# Shaping an antibody against a Conexibacter XRE regulator

The target is a transcriptional regulator of the XRE family from Conexibacter, and the sequence used here may be just one domain of it. The antibody's site covers several helices, the loops beside them and a tail rich in glycine and proline, mixing small nonpolar patches with charged side chains.

Target sequence: MFVSNGRTPPSPLARTIRQLRRDRELSQEALANAAGVHPKHLSEIERGNKDPRASTVARLADALGVSIGELYGQPGGDEPGASG

Starting antibody Fv: VH: EVQLVQSGAEVKKPGESLKISCKGSGYTFTSFHIGWVRQMPGKGLEWMGIISPKFGITRYSPSFQGQVTISADKSITTAYLQWSSLKASDTAMYYCARQTLFGAMDLWGQGTLVTVSS VL: DIVMTQTPLSSPVTLGQPASISCRSSQSLQLLKGRNDLSWLQQRPGQPPRLLIYDASNRFSGVPDRFSGSGAGTDFTLKISRVEAEDVGVYYCMQNKKEPFTFGGGTKVEIK

Structure prediction before any mutation:
């Protein structure tokens, strides 16, 4: 549910997605296109107005070049040559 | 064994089309991206673009946008780089590289030499 | 685009002596939690590049411990503590923080 003047504060996930996007100097449209999600959907996720599905989180992690765990504040496990 | 194997060298004339391939084996193909890198004769490395085979999403360097098409067929664990109309300035070595989620290029193909001359 | 500047362009080195290669980026390569999206690659004559160092300082599997990477933000260094004959080639830094990903111009290491 979207509440205009009493907007829910962004979750840690939403903040991390926004932080990583801004660190890579990507617009919301650019990240949305890179992840194959609708730009409006990404905007709502970043504002904390929508909880993304697991598949959307996976797409965003992939586009941002991080693991899903890193989006939730865990250290990255994606080491070169470690996956088989 | 974990490897990327590219298609063989090509000698072409300007205006011809070309599609070169990069087959991954020995690892889960959809767990990594595939990037393409150009090395012009005697020059350094240039990133051309990347594909996520898992999601079928391709991104290009602005210098190569509209100049090439990157694609993948995950059912045969193969990525492709193609031109609709080659130019003499496309003469170069082309590498595919497996790219981790951190963006490191930890596995490289042997390269495909493309020579375009009249 | 993030510009990557390598120095020196050429590094002739006596066998067994150290070599040091500098890479500077036009923007910080630091990402969340102190990670730096900087790699070092080696290209031996006639061969494809291979990964030496990722995340600025992490040695890739199978790379000899005479190779080490250091630095953060905009300034990075690759060191070879004792150069061996097999280390001849061109070394590149690469940033993967922001597309288009970009490489330094390369540093040729050769035995003098």
């Amino acid at each position: 549910m979207f509440v205009s003047n009493g907007r829910t504060p962004p979750s840690p996930l939403a903040r991390t997605i926004r932080q990583l996007r801004r660190d890579r100097e990507l617009s919301q449209e650019a990240l949305a296109n890179a992840a194959g999600v609708h730009p409006k959907h990404l905007s709502e996720i970043e504002r904390g107005n929508k909880d993304p599905r697991a598949s959307t989180v996976a797409r965003l992690a992939d586009a941002l070049g991080v693991s899903i765990g890193e989006l939730y504040g865990q250290p990255g496990g994606d080491e070169p040559g470690a996956s088989g | 064994e974990v490897q990327l194997v590219q298609s063989g060298a090509e000698v072409k004339k300007p205006g011809e089309s070309l599609k070169i391939s990069c087959k991954g084996s020995g690892y889960t193909f959809t767990s990594f991206h595939i990037g393409w890198v150009r090395q012009m004769p005697g020059k350094g490395l240039e990133w051309m673009g990347i594909i996520s085979p898992k999601f079928g999403i391709t991104r290009y360097s602005p210098s190569f946008q509209g100049q090439v098409t990157i694609s993948a067929d995950k059912s045969i664990t193969t990525a492709y780089l193609q031109w609709s109309s080659l130019k003499a300035s496309d003469t170069a070595m082309y590498y595919c590289a497996r790219q981790t989620l951190f963006g490191a290029m930890d596995l490289w193909g042997q390269g495909t030499l493309v020579t375009v001359s009249s | 685009d993030i510009v990557m500047t390598q120095t020196p362009l050429s590094s002739p080195v006596t066998l067994g002596q150290p070599a040091s290669i500098s890479c500077r980026s036009s923007q910080s390569l630091q990402l969340l939690k102190g990670r730096n999206d900087l790699s070092w690659l080696q290209q031996r004559p006639g061969q494809p590049p291979r990964l030496l160092i990722y995340d600025a300082s992490n040695r890739f599997s199978g790379v000899p411990d005479r190779f080490s990477g250091s630095g953060a933000g905009t300034d990075f260094t690759l060191k070879i503590s004792r150069v061996e004959a097999e280390d001849v080639g061109v070394y590149y830094c690469m940033q993967n923080k922001k597309e288009p990903f970009t490489f330094g111009g390369g540093t040729k290491v050769e035995i003098k």

Nothing here has been measured in a binding experiment: both the structures and the outcomes are computed predictions.

Antibody residues carry H: for the heavy chain or L: for the light chain, while target residues have no prefix. Numbering runs sequentially along each chain and follows no antibody scheme.

In the starting model, the heavy chain surrounds target Asp62, the light chain meets Arg24 and Glu25, and both reach the tail around Pro80. Each mutant is built on, and compared with, the best design so far, called the current lead.

## 1. H:F102Y + L:Y54W + L:F60M

This mutant scores above the starting design and becomes the current lead. In CDR-H3, H:Phe102 lies against Glu70, Gly76 and Asp78. Tyrosine, with its added hydroxyl, contacts Val66, Glu70 and Gly77 and hydrogen bonds to the Gly77 backbone.

The larger framework ring of L:Trp54 adds Asp78 to the existing Glu79 and Pro80 contacts, while L:Met60 in CDR-L2 keeps Pro80 but gives up Gly81. A closer fit to the tail may explain the gain, though no single replacement can claim it.

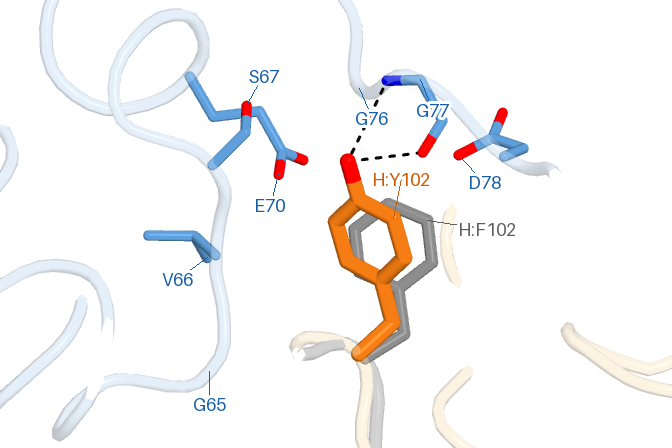
H:F102Y near target Val66, Glu70 and Gly77, with the old side chain in gray, the new one in orange and target residues in blue. Throughout, dashed lines are the polar contacts of just the one model drawn; the text counts only contacts that most of the models share.

## 2. H:Y27T + H:H33K + L:K97M

The trio scores far below the current lead. In the lead, H:Tyr27 touches Ser83, H:His33 hydrogen bonds to Asp62, and L:Lys97 bonds to the Asp23 backbone. The mutant cannot be placed reliably on the target. Lysine might seem a natural partner for Asp62, but it may not reproduce histidine's geometry, and either of the other replacements could also be responsible.

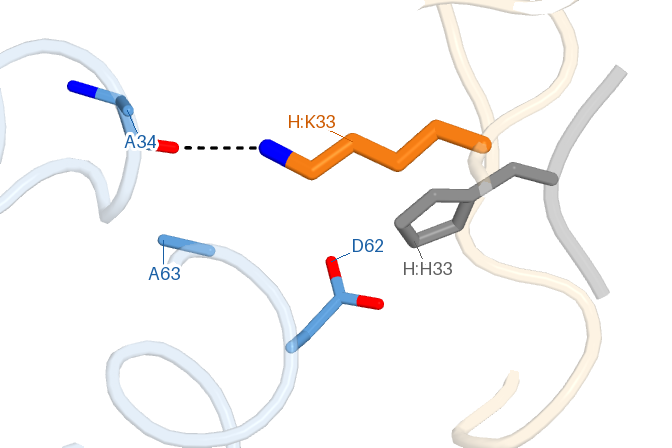
H:H33K with target Ala34, Asp62 and Ala63.

## 3. L:L32K

This single replacement scores far below the current lead. L:Leu32 in CDR-L1 rests against Leu20 and Glu70, and with lysine there the model finds no dependable arrangement. Although lysine could in principle pair with Glu70, putting a charge beside nonpolar Leu20 probably costs more than it returns.

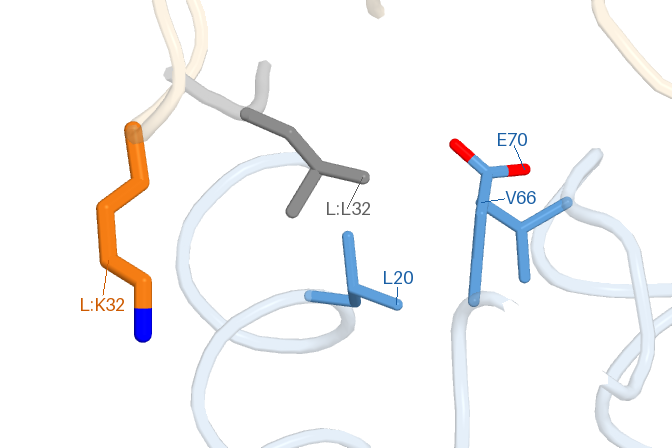
L:L32K laid onto the earlier design's pose, beside target Leu20, Val66 and Glu70.

## 4. H:I57S + L:W54Y + L:E99L

Together these score far below the current lead. H:Ile57 in CDR-H2 normally covers Ala34 and Ala35, L:Trp54 lies along the tail, and L:Glu99 has no lasting target contact. The new contacts are too uncertain to read. Small, polar serine may cover the alanines poorly, but its effect cannot be separated from the others.

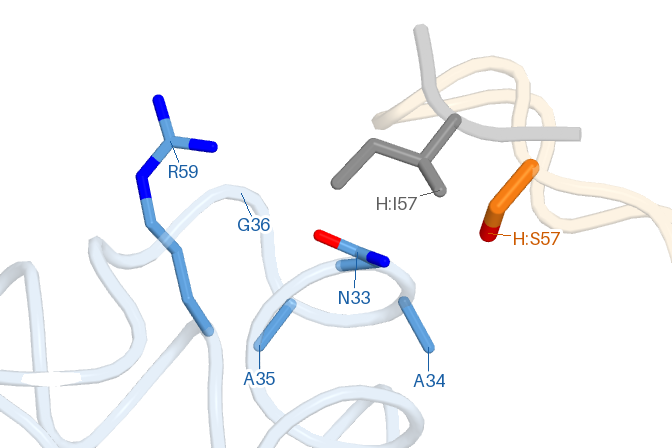
H:I57S beside the target stretch from Asn33 to Gly36.

## 5. H:I57E + H:L101H + H:Y102S

The result is a score far below the current lead. These replacements put a charge at the alanine pair, alter the leucine touching Asp62, and remove the ring spanning Val66, Glu70 and Gly77. No trustworthy pose emerges, plausibly because so much nonpolar packing is disturbed at once.

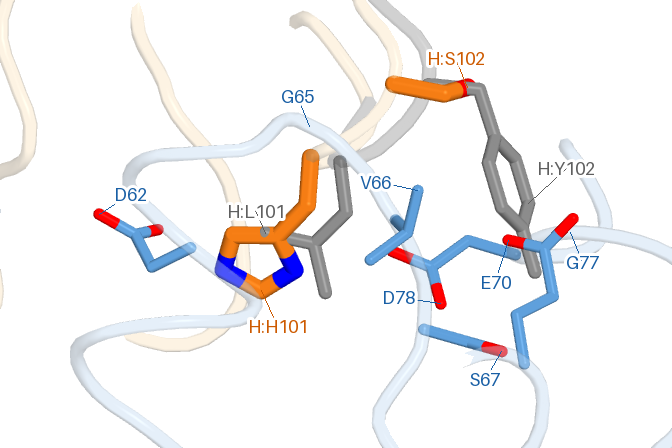
H:L101H + H:Y102S with target Asp62, Val66, Glu70 and Gly77.

## 6. H:R59I

Isoleucine here scores far below the current lead. H:Arg59 in CDR-H2 leans on target Ala34, and the mutant's placement is unresolved. That contact alone does not explain the drop, since isoleucine ought to suit an alanine. Arginine's reach or charge may matter.

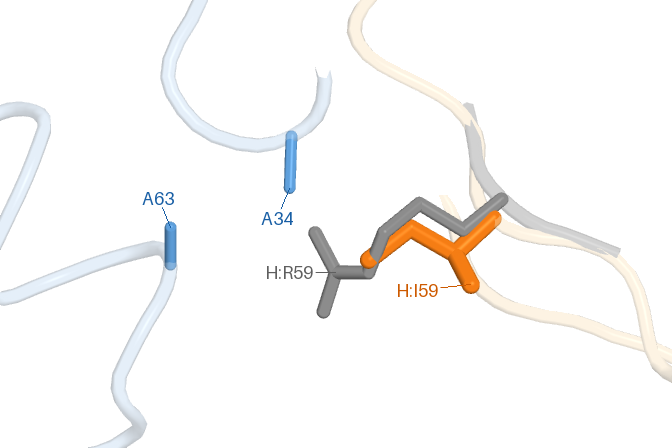
H:R59I overlaid on the earlier design's pose, with target Ala34 and Ala63.

## 7. H:I57N

The asparagine mutant scores below the current lead. Isoleucine's packing against Ala34 and Ala35 gives way to an uncertain pose. Asparagine is similar in size, but its flat, polar amide is probably a poor match for two methyl groups.

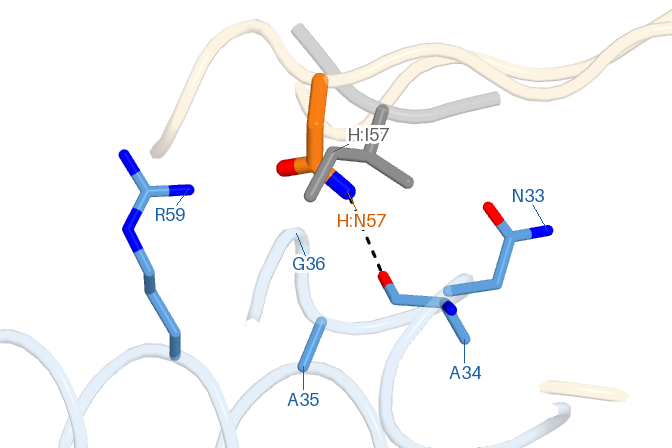
H:I57N next to target Ala34 and Ala35.

## 8. H:Y102L + L:L31F + L:K98D

This combination scores far below the current lead. It removes the tyrosine's bond to Gly77, enlarges the CDR-L1 residue resting on Leu20 and Arg24, and turns Glu25's salt bridge partner into an acid. Repulsion from Glu25 is a reasonable suspect, but with several replacements and no reliable structure, the cause stays open.

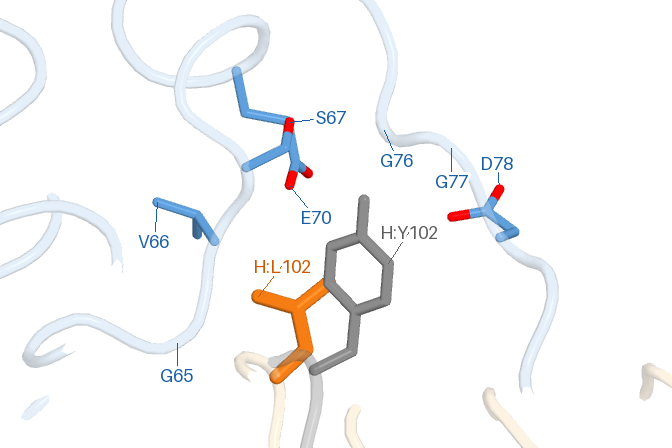
H:Y102L placed on the earlier design's pose, near target Val66, Glu70 and Gly77.

## 9. H:T100E + H:Y102R + L:W54Y

This mutant scores about level with the current lead and is not kept. H:Glu100 loses threonine's contact with Pro80, L:Tyr54 has no steady hold on the tail, and H:Arg102 only grazes Arg24. Elsewhere, contacts with Leu20, Ala82 and Ser83 are lost.

Meanwhile, L:Leu32 gains packing and a backbone hydrogen bond with Asp23. That may partly compensate, though the contacts do not fully explain the tie.

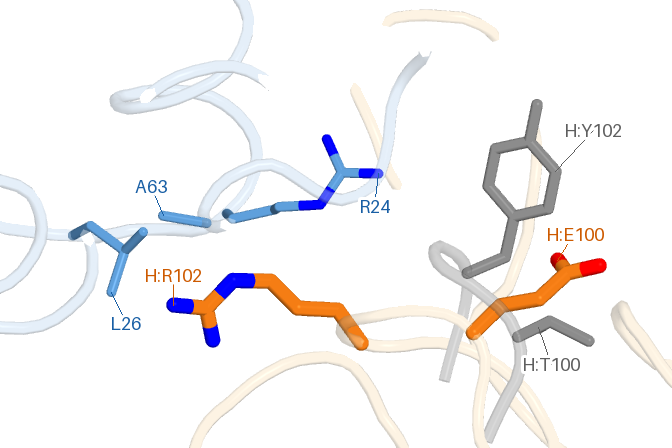
H:Y102R + H:T100E with target Arg24, Leu26 and Ala63, the old binder laid onto the new pose.

## 10. H:I57R

With arginine at this position, the design scores below the current lead. As with asparagine, no clear pose succeeds isoleucine's fit over Ala34 and Ala35. A long, charged side chain seems ill suited to this small nonpolar patch.

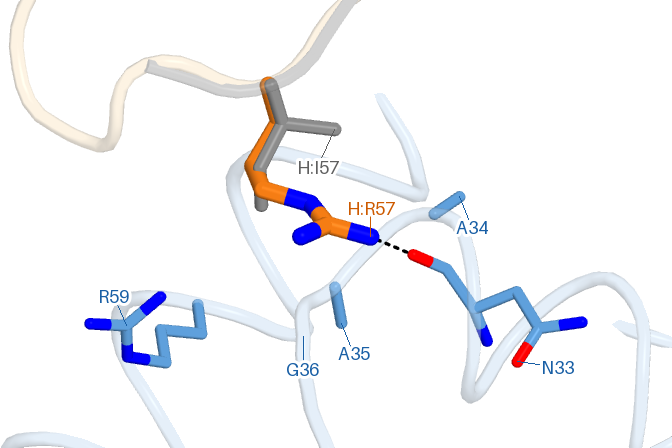
H:I57R alongside target Asn33, Ala34, Ala35 and Gly36.

## 11. L:Q27G

Glycine scores above the current lead and is carried forward. L:Gln27 in CDR-L1 only brushes Glu25, and glycine makes no steady contact. The heavy chain also loses tail interactions: H:Tyr27 with Ser83, H:Arg98 with Ala82, and the H:Tyr102 hydrogen bond to Gly77.

These changes do not account for the gain. Glycine allows backbone angles that other residues resist, so it may let the loop settle more comfortably.

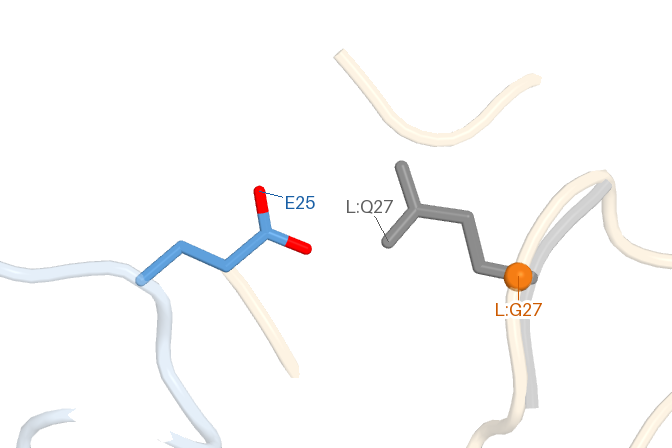
L:Q27G near target Glu25.

## 12. H:S31N

The score is essentially unchanged, so the current lead stays. H:Ser31 in CDR-H1 skims Ser83, whereas the longer asparagine hydrogen bonds to the Gly84 backbone. The bond from H:Tyr102 to Gly77 also returns. Hydrogen bonds to an exposed, probably mobile tail may offer little over those it already makes with water.

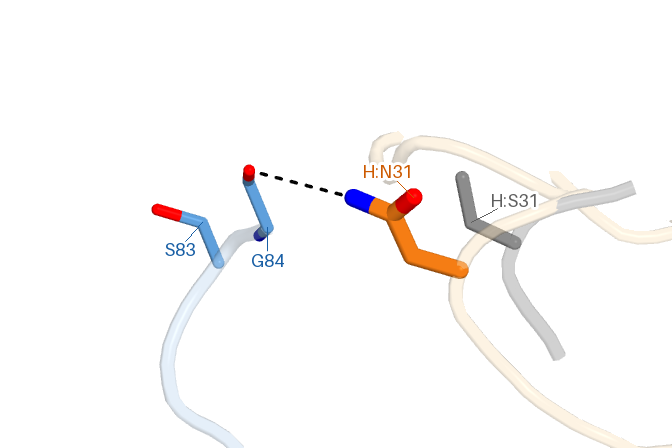
H:S31N with target Ser83 and Gly84.

## 13. H:F55N

This replacement scores far below the current lead. H:Phe55 in CDR-H2 lies across the target helix at Ala58, Arg59 and Asp62, while asparagine holds none of them. H:Ser52 also loses its bond to Asp62, H:Ile57 its contact with Ala35, and H:Tyr102 a bond to Glu70. The broad ring appears to seat its neighbours as well as itself.

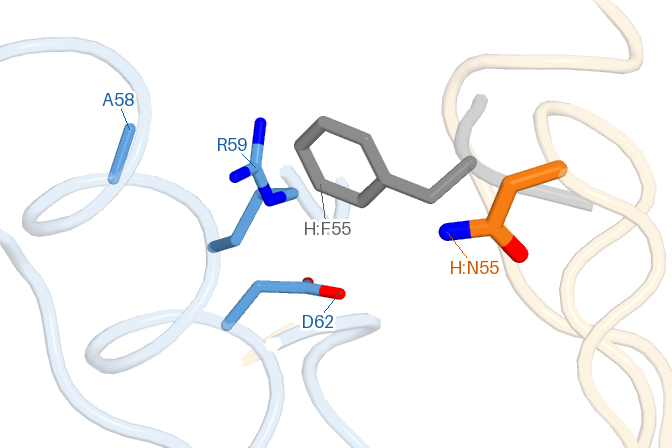
H:F55N beside target Ala58, Arg59 and Asp62.

## 14. H:F32Y + H:L101W + L:M60F

These aromatic replacements score far below the current lead. H:Tyr32 touches Ala82 in place of Ser83. H:Trp101 keeps leucine's contacts with Val66 and Ser67 but trades Gly65 for Ser83, and L:Phe60 loses methionine's faint touch on Gly81.

The antibody shifts, bringing L:Leu32 to Gln19 and breaking the H:Tyr102 bond to Glu70. Added bulk may be the trouble, though no one replacement is isolated.

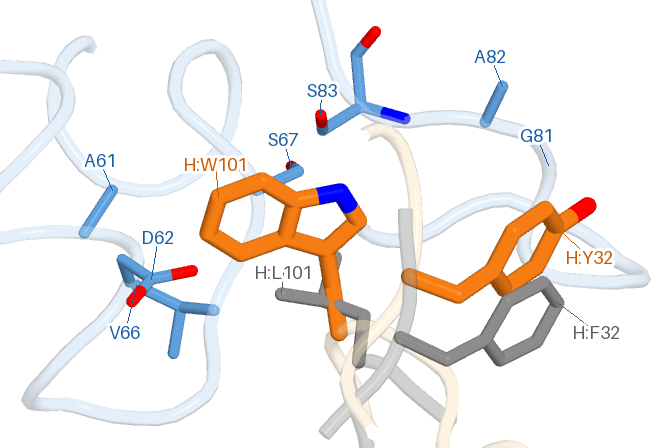
H:L101W + H:F32Y with target Val66, Ser67, Ala82 and Ser83.

## 15. H:L101N

Asparagine scores above the current lead, and this mutant takes its place. Where leucine lies along Gly65, Val66 and Ser67, H:Asn101 sits against Ala63 and hydrogen bonds to its backbone. A compact amide plausibly suits the backbone groups available near a helix end.

The pose moves too. H:Phe32 gains Gly81 and Gly84, H:Tyr102 meets Arg24 and drops its Glu70 bond, and L:Leu31 and L:Leu32 leave Leu20. The benefit may come from this whole rearrangement.

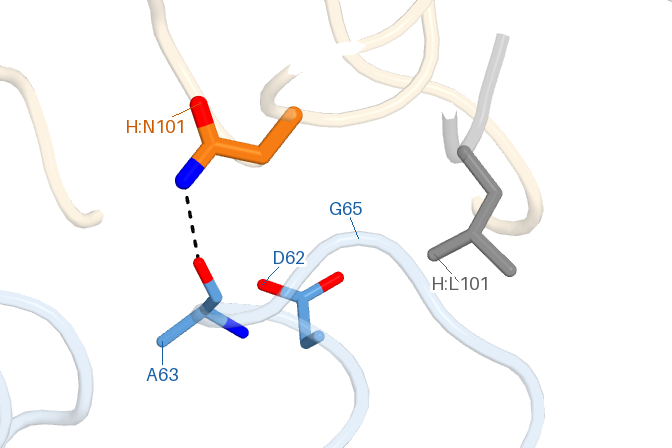
H:L101N near target Asp62, Ala63 and Gly65, with the old binder laid onto the new pose.

## 16. H:I57T

Threonine scores on a par with the current lead, which keeps its isoleucine. Packing against Ala34 and Ala35 is exchanged for a hydrogen bond to the Ala34 backbone. Like isoleucine, threonine branches close to the main chain. That shape may explain why it is tolerated while asparagine and arginine, tested on an earlier lead, are not.

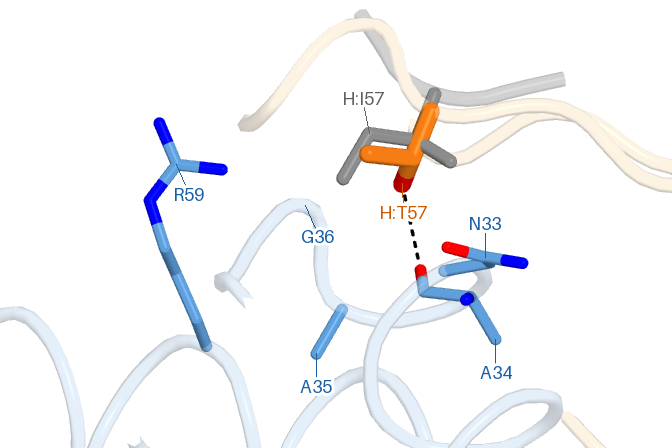
H:I57T with target Ala34 and Ala35.

## 17. L:W54Y

Restoring tyrosine scores about the same as the current lead, and tryptophan stays. The smaller ring keeps Glu79 and Pro80 but no longer reaches Gly77 or Asp78. In this design, tryptophan's extra coverage apparently adds little.

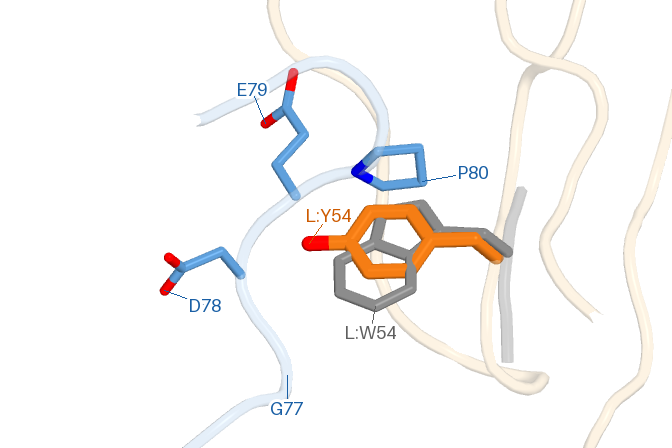
L:W54Y along target Gly77, Asp78, Glu79 and Pro80.

## 18. L:D37R

This charge reversal scores far below the current lead. L:Asp37 in CDR-L1 forms a salt bridge with Arg24, and the arginine mutant has no convincing placement. It probably swaps attraction for repulsion at a spot where L:Arg35 already puts positive charge close to Arg24.

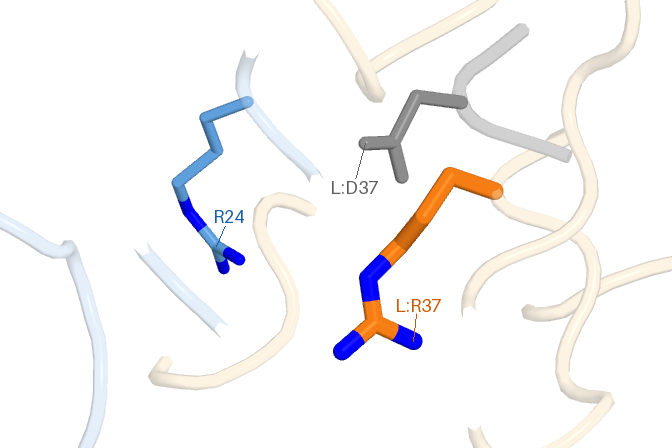
L:D37R and target Arg24.

## The resulting design

The best design overall is mutant 15, which carries H:L101N + H:F102Y + L:Q27G + L:Y54W + L:F60M. It scores far above the start, and its interface is predicted with moderate confidence.

Final sequence: VH: EVQLVQSGAEVKKPGESLKISCKGSGYTFTSFHIGWVRQMPGKGLEWMGIISPKFGITRYSPSFQGQVTISADKSITTAYLQWSSLKASDTAMYYCARQTNYGAMDLWGQGTLVTVSS VL: DIVMTQTPLSSPVTLGQPASISCRSSGSLQLLKGRNDLSWLQQRPGQPPRLLIWDASNRMSGVPDRFSGSGAGTDFTLKISRVEAEDVGVYYCMQNKKEPFTFGGGTKVEIK

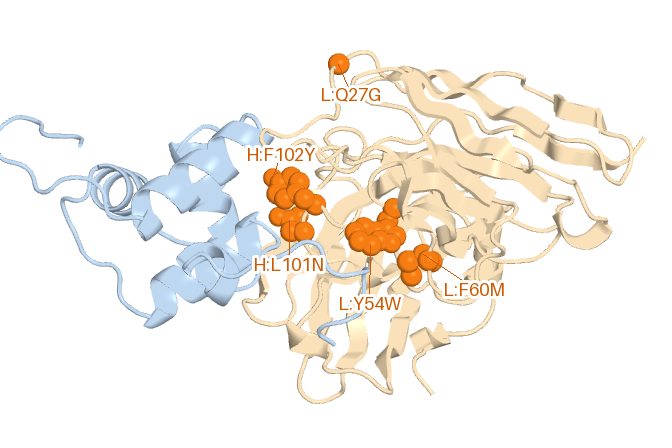
The whole final complex, with the target in pale blue, the binder in pale orange and side chains that differ from the start as orange spheres.

## What this target wants from a binder

On the heavy chain, the predictions favor an aromatic H:Phe55 across target Ala58, Arg59 and Asp62, with H:Ser52 and H:His33 also meeting Asp62. The Ala34 and Ala35 patch prefers a compact, branched isoleucine or threonine at H:57, with H:Arg59 kept alongside. In CDR-H3, the favored choice is a small amide at H:101 that reaches the Ala63 backbone. Tyrosine at H:102 covers Arg24 and Leu64, though it is never tested alone.

On the light chain, the predictions favor complementary charges: L:Asp37 against Arg24 and, less directly supported, L:Lys97 and L:Lys98 against Glu25. Leucine suits L:32, glycine suits L:27, and either tryptophan or tyrosine at L:54 can cover Glu79 and Pro80.

The modelled results argue against positive charge at L:32 or L:37, asparagine or arginine at H:57, isoleucine at H:59, and losing the ring at H:55. Extra contacts with the target's tail are not, by themselves, expected to strengthen binding.